The site on this bacterial BON domain-containing protein posed a problem of mixed chemistry: along one helix, small alanines and a methionine lay beside acidic, basic and hydroxyl side chains. A binder covering such a surface has to bury the nonpolar groups while compensating the polar ones for the water they lose.

Target sequence: MMRTDAELKADLMERIDSLPSINKADIEVFVDHGEVTLNGHVDTYQTRFQVERTARRVQGMRALQIKIKPTETIHKRGSR

Starting nanobody (VHH) sequence: QVQLVESGGGSVQAGGSLRLSCAASGSIPSLIMMGWYRQAPGKQRELVAAISLSGSPVYADFVKGRFTISRDNAKNTVYLQMNSLKPEDTAVYYCKAGPPSPDDPGLLDKYWGQGTQVTVSS

All structures were computer models, and the effects on binding were predicted from them rather than measured. Residues were numbered sequentially along each chain, not by an antibody scheme.

In the starting model, the binder's CDR1 placed I32 against target D17 and M33 against target A10, M13 and E14. V58 in CDR2 covered target A6, K9 and M13, and P100 in CDR3 rested on target S18. From the framework, Q44 met target M1 and L47 met target A6 and E7. Each variant was compared with its parent, the best design up to that point, and all changes were made in the binder.

## Variant 1: position 32

Introducing I to V at position 32 in CDR1 was predicted to lower binding. Isoleucine had rested against target D17, whereas valine, one carbon smaller, only grazed target E14 and S18. The lost packing probably explained the decline, and I32 was retained.

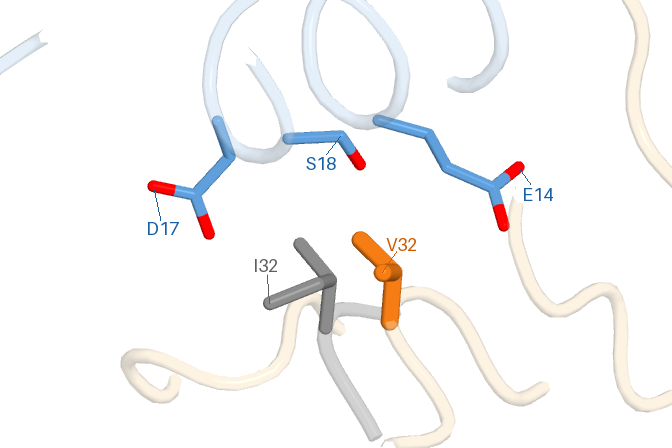
I to V at position 32 is shown near target E14, D17 and S18, with the old side chain in gray, the new one in orange and target residues in blue. These views use one predicted model apiece and draw its polar contacts as dashes; the text counts only contacts that most of the models share.

## Variant 2: positions 104 and 106

The binder with D to I at position 104 and G to E at position 106, both in CDR3, roughly matched the parent in predicted binding. Position 104 made no stable contact with either side chain, and E106 lost glycine's marginal contact with target R15. Elsewhere in the loop, P102 gained packing against target S18 and D103 formed a salt bridge with target R57. These contacts brought no clear net benefit, and neither change was kept.

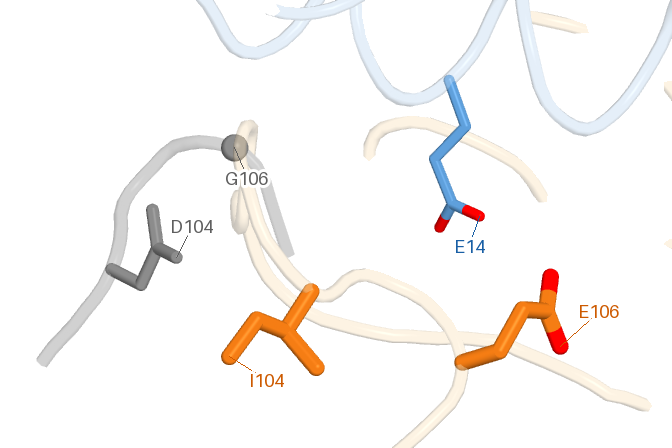
G to E at position 106 and D to I at position 104 are shown with target E14, with the parent overlaid on the new pose.

## Variant 3: positions 32 and 106

With I to L at position 32 and G to E at position 106, the binder was predicted to bind far more loosely. In the parent, I32 lay against target D17 and G106 brushed target R15, but the variant could not be placed reliably. E106 had been tolerated in variant 2, which cast suspicion on leucine without isolating it. Both changes were dropped.

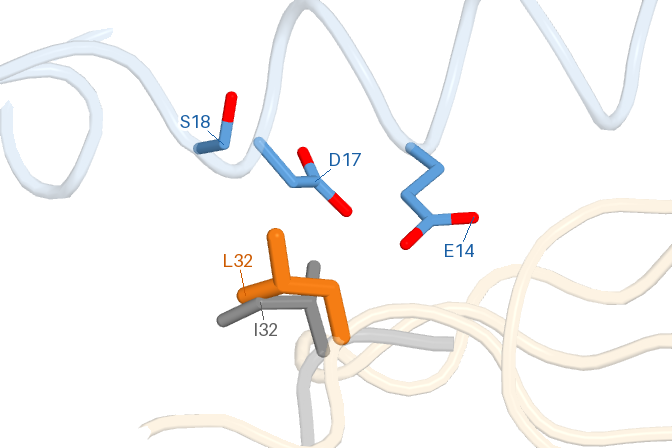
I to L at position 32 is shown with target E14, D17 and S18.

## Variant 4: positions 52 and 106

Introducing S to F at position 52 in CDR2 and G to N at position 106 lowered predicted binding. S52 had lightly touched target M13 and D17, as G106 had target R15, and the variant's binding geometry was uncertain. A phenyl ring offers a nearby carboxylate no strong hydrogen bond, but either change could have caused the loss. The parent was retained.

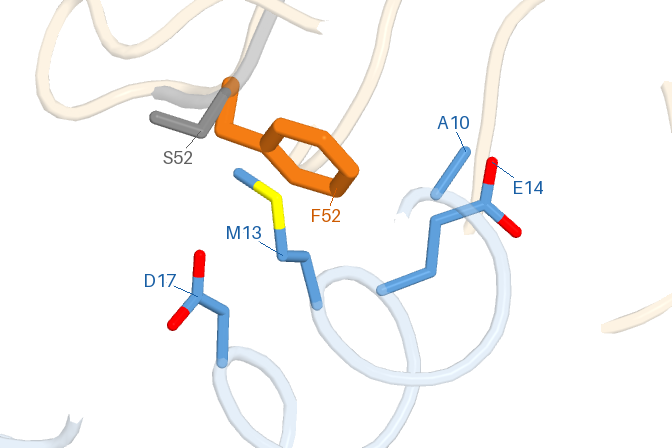
S to F at position 52 is shown on the parent's pose, with target A10, M13, E14 and D17.

## Variant 5: position 107

The binder with L to I at position 107 in CDR3 was predicted to underperform the parent and was set aside. Leucine's glancing contact with target R15 disappeared. So faint a contact explained little, although isoleucine's branch next to the backbone may also have altered the loop.

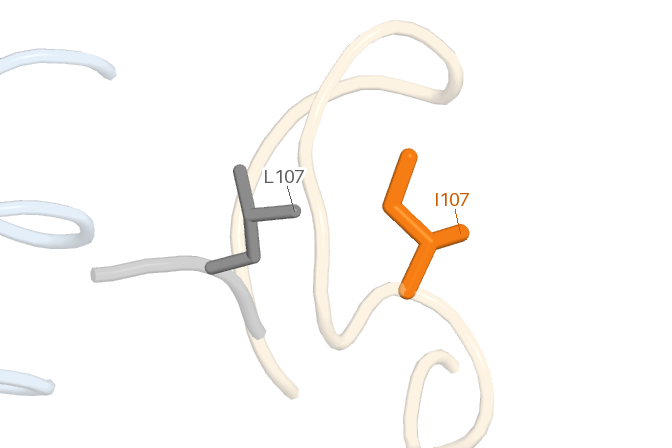
L to I at position 107 is shown with the parent overlaid on the new pose and no target residue near enough to draw.

## Variant 6: positions 52 and 56

Once S to W at position 52 and S to N at position 56 were introduced, the binder was expected to bind much more loosely. Both CDR2 serines had skimmed target M13, and S52 also skimmed target D17. No dependable model of the complex emerged. The rigid indole may have crowded the helix, although its effect was not separated from that of N56, and neither change was kept.

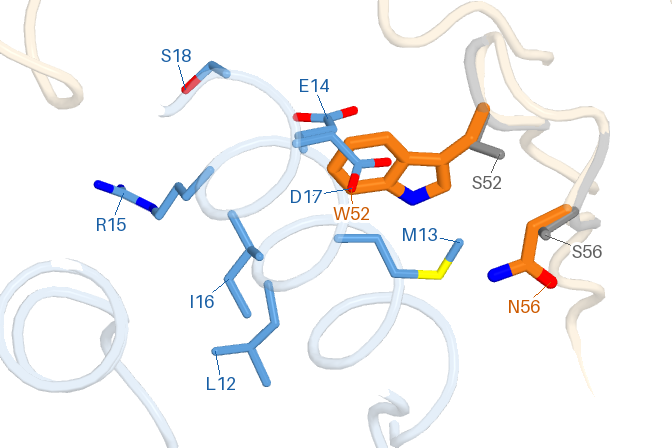
S to W at position 52 and S to N at position 56 are shown on the parent's pose, beside target L12 through S18.

## Variant 7: position 96

Introducing K to L at position 96, at the base of CDR3, was predicted to weaken binding. K96 had no persistent target contact and the variant's placement was unresolved, so contacts did not explain the result. Removing a positive charge near an acidic helix was one possible cause. K96 stayed.

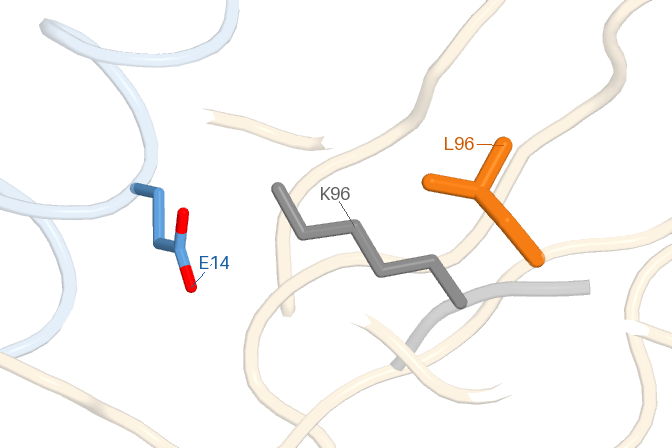
K to L at position 96 is shown with target E14.

## Variant 8: position 106

The binder with G to L at position 106 fell far short of the parent in predicted binding. Glycine had made only fleeting contact with target R15, and the leucine variant had no well-defined bound orientation. A branched nonpolar group may have suited this charged edge poorly. Size alone seemed an insufficient reason, since glutamate had been accommodated in variant 2. G106 was retained.

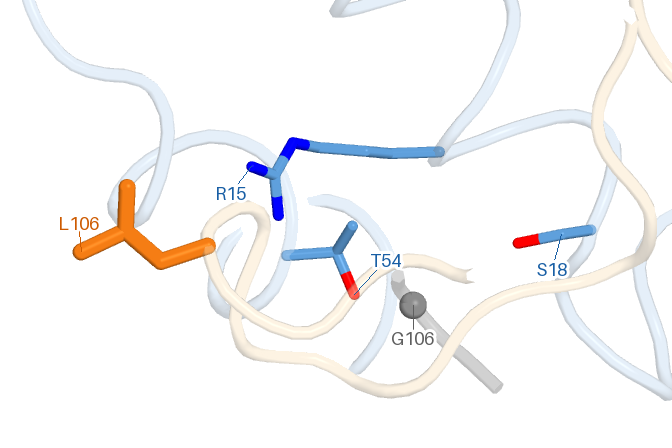
G to L at position 106 is shown on the parent's pose, with target R15, S18 and T54.

## Variant 9: positions 105 and 106

With P to Y at position 105 and G to Y at position 106, the binder was computed to bind far more loosely. P105 had grazed target R15 and S18, and G106 target R15, but no new contacts could be assigned with confidence. Replacing a turn-favoring proline and glycine with two aromatic residues may have reshaped CDR3. The pair was discarded.

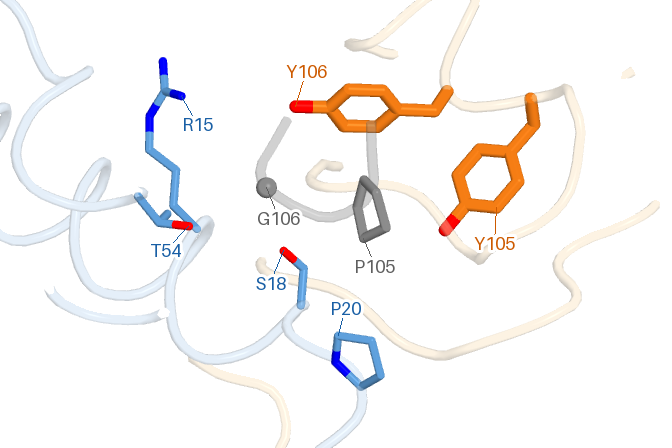
P to Y at position 105 and G to Y at position 106 are shown on the parent's pose, with target R15, S18, P20 and T54.

## Variant 10: positions 52 and 100

Introducing S to R at position 52 and P to R at position 100 was predicted to raise binding. Where serine had scarcely reached the helix, R52 lay along target M13, formed a salt bridge with target D17 and hydrogen-bonded to the backbone of target I27. R100 preserved proline's packing against target S18 and added hydrogen bonds to the backbone of target D17 and L19.

Arginine appeared to suit this mixed surface because its aliphatic stem can cover nonpolar atoms while its guanidinium tip donates hydrogen bonds to carboxylates and carbonyls. The gain could not be apportioned between the changes, and both were carried into the new parent.

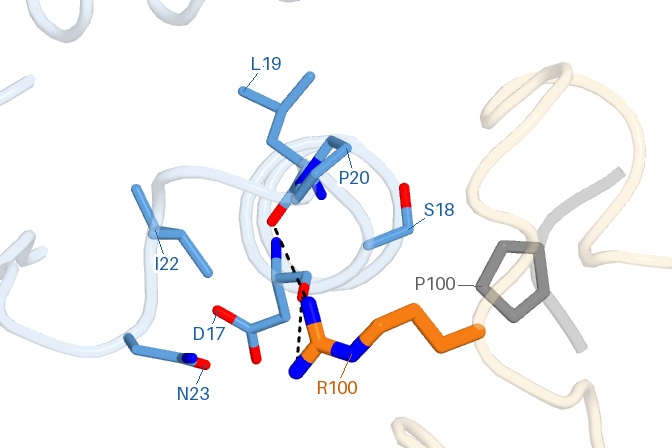
P to R at position 100 is shown with target D17, S18, L19, P20, I22 and N23.

## Variant 11: position 100

The binder with R to Y at position 100 was predicted to underperform its parent. Tyrosine held no lasting contact, giving up both the packing against target S18 and the bonds to the backbone of target D17 and L19. This suggested that R100 contributed in its own right, and it was kept.

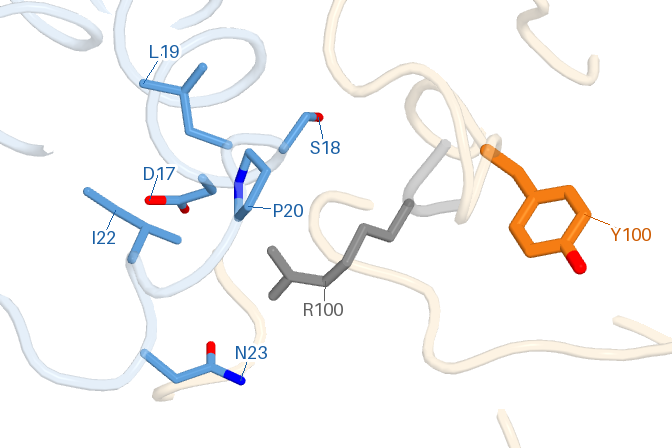
R to Y at position 100 is shown with target D17, S18, L19, P20, I22 and N23.

## Variant 12: positions 58 and 101

Once V to Y at position 58 and S to L at position 101 were introduced, modelled binding became much looser. V58 had fitted against target A6, K9 and M13, while S101 in CDR3 just reached target S18. The variant could not be positioned with confidence. Tyrosine may have been too large for valine's place, but L101 could also have contributed, and both were rejected.

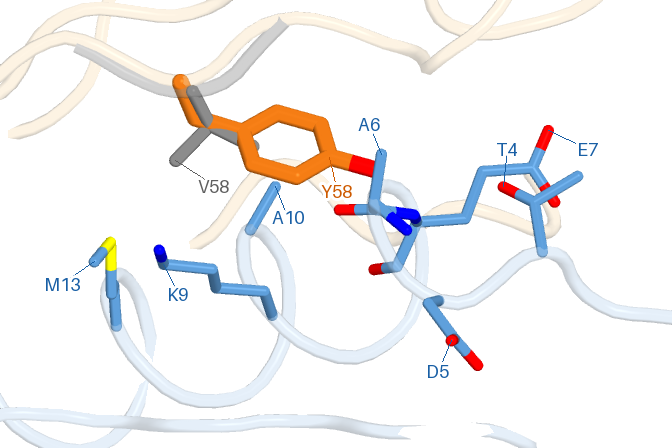
V to Y at position 58 is shown on the parent's pose, with target residues including A6, K9, A10 and M13.

## Variant 13: positions 52 and 100

Introducing R to K at both positions 52 and 100 sharply lowered predicted binding. The arginines had together engaged target M13, D17, S18, L19 and I27, whereas the lysine variant gave no trustworthy complex. Positive charge alone therefore seemed insufficient, and the longer reach and planar hydrogen-bonding group of arginine probably mattered at one or both positions. The arginines remained.

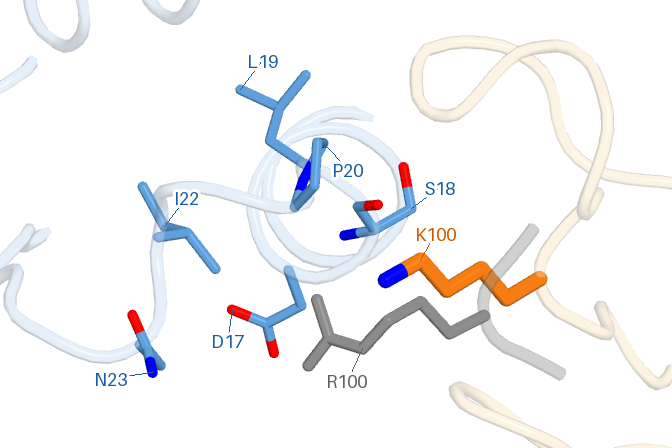
R to K at position 100 is shown with target D17, S18, L19, P20, I22 and N23.

## Variant 14: position 58

The binder with V to T at position 58 trailed the parent in predicted binding. Threonine still met target A6 and K9 but lost target M13. Because the two side chains are nearly the same shape, exchanging a methyl for a hydroxyl probably cost useful nonpolar contact with the methionine. V58 was retained.

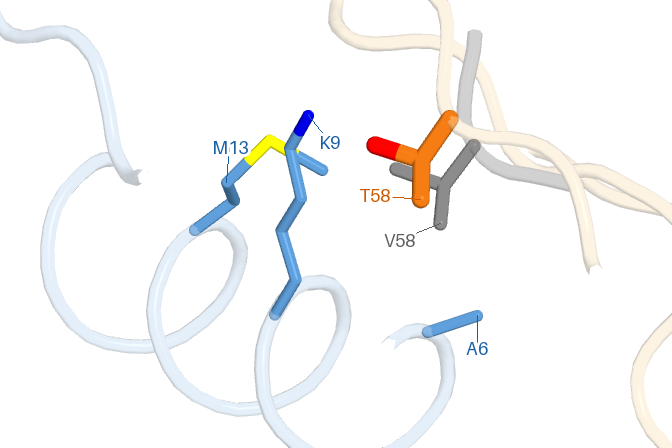
V to T at position 58 is shown with target A6, K9 and M13.

## Variant 15: positions 33, 106 and 108

With M to R at position 33, G to S at position 106 and L to G at position 108, the binder was predicted to bind far more loosely. M33 had covered target A10, M13 and E14, G106 had brushed target R15, and L108 had lacked a consistent contact. The new interface could not be modelled reliably. Burying a charge at position 33 and disturbing CDR3 were both plausible causes, and none of the changes was kept.

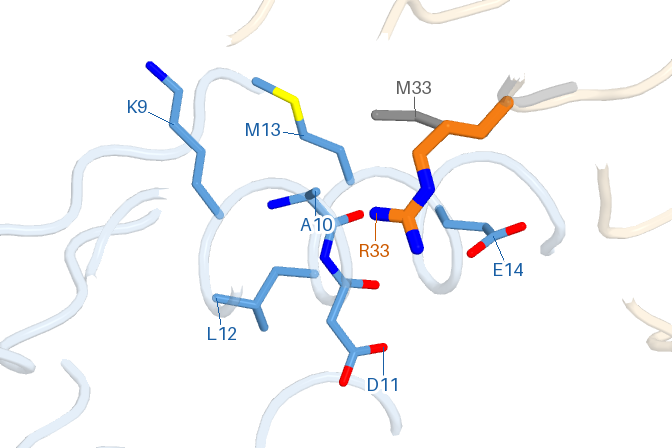
M to R at position 33 is shown on the parent's pose, beside target K9 through E14.

## Variant 16: position 98

Introducing G to S at position 98 in CDR3 was predicted to strengthen binding. Glycine had hardly contacted target E14, whereas serine packed against it and formed a hydrogen bond. The small hydroxyl side chain apparently filled a gap while giving the carboxylate a polar partner. This variant became the parent.

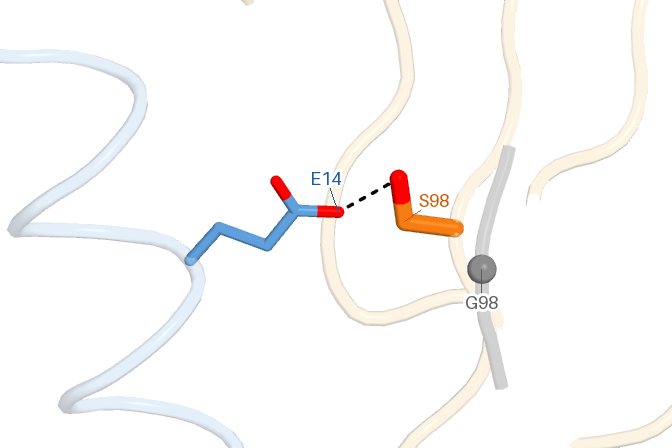
G to S at position 98 is shown with target E14.

## Variant 17: position 33

The binder with M to L at position 33 was predicted to bind about as well as the parent. Leucine maintained contact with target A10 and E14 but not M13. That contact seemed dispensable here, perhaps because the binder's R52 and V58 also covered target M13. With no clear gain, M33 was retained.

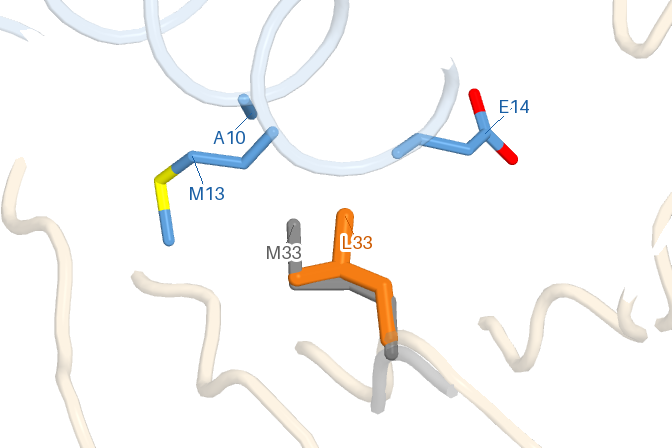
M to L at position 33 is shown with target A10, M13 and E14.

## Variant 18: positions 32, 108 and 110

Once I to V at position 32, L to I at position 108 and K to R at position 110 were introduced, the binder was predicted to bind more tightly. In this parent, I32 contacted target E14, D17 and S18, and valine kept the latter two. In CDR3, I108 extended leucine's packing against target E14 to include target R15. R110 preserved lysine's packing and salt bridge with target E14, although it brought its positive charge close to target R15. The binder's P105 lost its packing against target R15, and S101 lost a hydrogen bond to target S18, although a backbone-to-backbone bond linked that pair in the resulting model.

No single change could be credited. V32 alone had been unfavorable in variant 1, so either its effect depended on the surrounding residues or the other changes outweighed it. All three were kept.

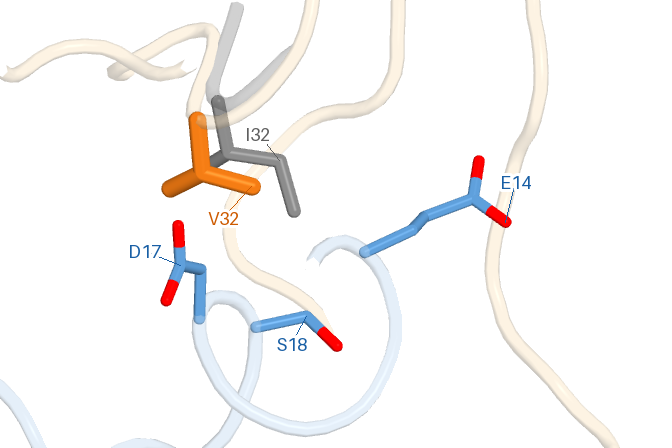
I to V at position 32 is shown with target E14, D17 and S18.

## The resulting design and the target's preferences

Variant 18 was the best design overall and was predicted to bind far better than the starting nanobody, from which it differed by V32, R52, S98, R100, I108 and R110. Its interface was modelled with confidence.

Final sequence: QVQLVESGGGSVQAGGSLRLSCAASGSIPSLVMMGWYRQAPGKQRELVAAIRLSGSPVYADFVKGRFTISRDNAKNTVYLQMNSLKPEDTAVYYCKASPRSPDDPGLIDRYWGQGTQVTVSS

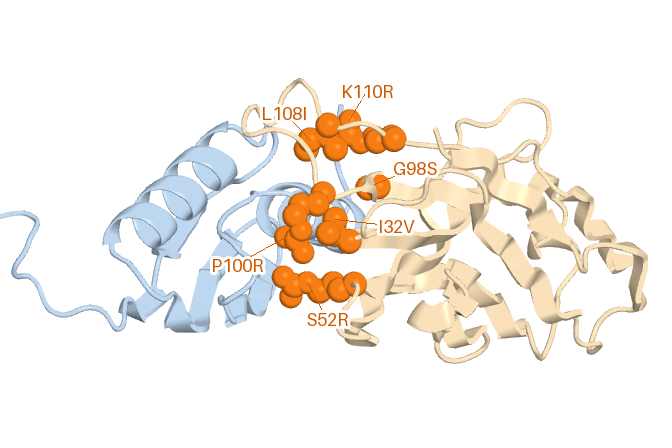
The whole final complex is shown with the target in pale blue, the binder in pale orange and the side chains that differ from the start as orange spheres.

The predictions favored nonpolar side chains over the target patch formed by A6, A10 and M13, supplied by the binder's M33, L47 and V58. Leucine also served at position 33, whereas polar threonine was unfavorable at position 58. Farther along the helix, they favored arginines at binder positions 52 and 100, the first pairing with target D17 and both bonding to the target backbone. Target E14 was best accommodated by a cluster of binder residues: a hydrogen bond from S98, packing from I108, and salt bridges from R110 and from K96, which had made no stable contact at the start.

The predictions disfavored replacing both R52 and R100 with lysine, as well as tyrosine at position 100, leucine at 96 or 106, and isoleucine at 107. Aromatic residues at 52, 58, 105 and 106, leucine at 32 and arginine at 33 also warranted caution, although each was tested only alongside other changes. Overall, the models favored compact nonpolar packing on the alanine and methionine patch, with hydrogen-bond donors of the right reach for the target's carboxylates and exposed backbone.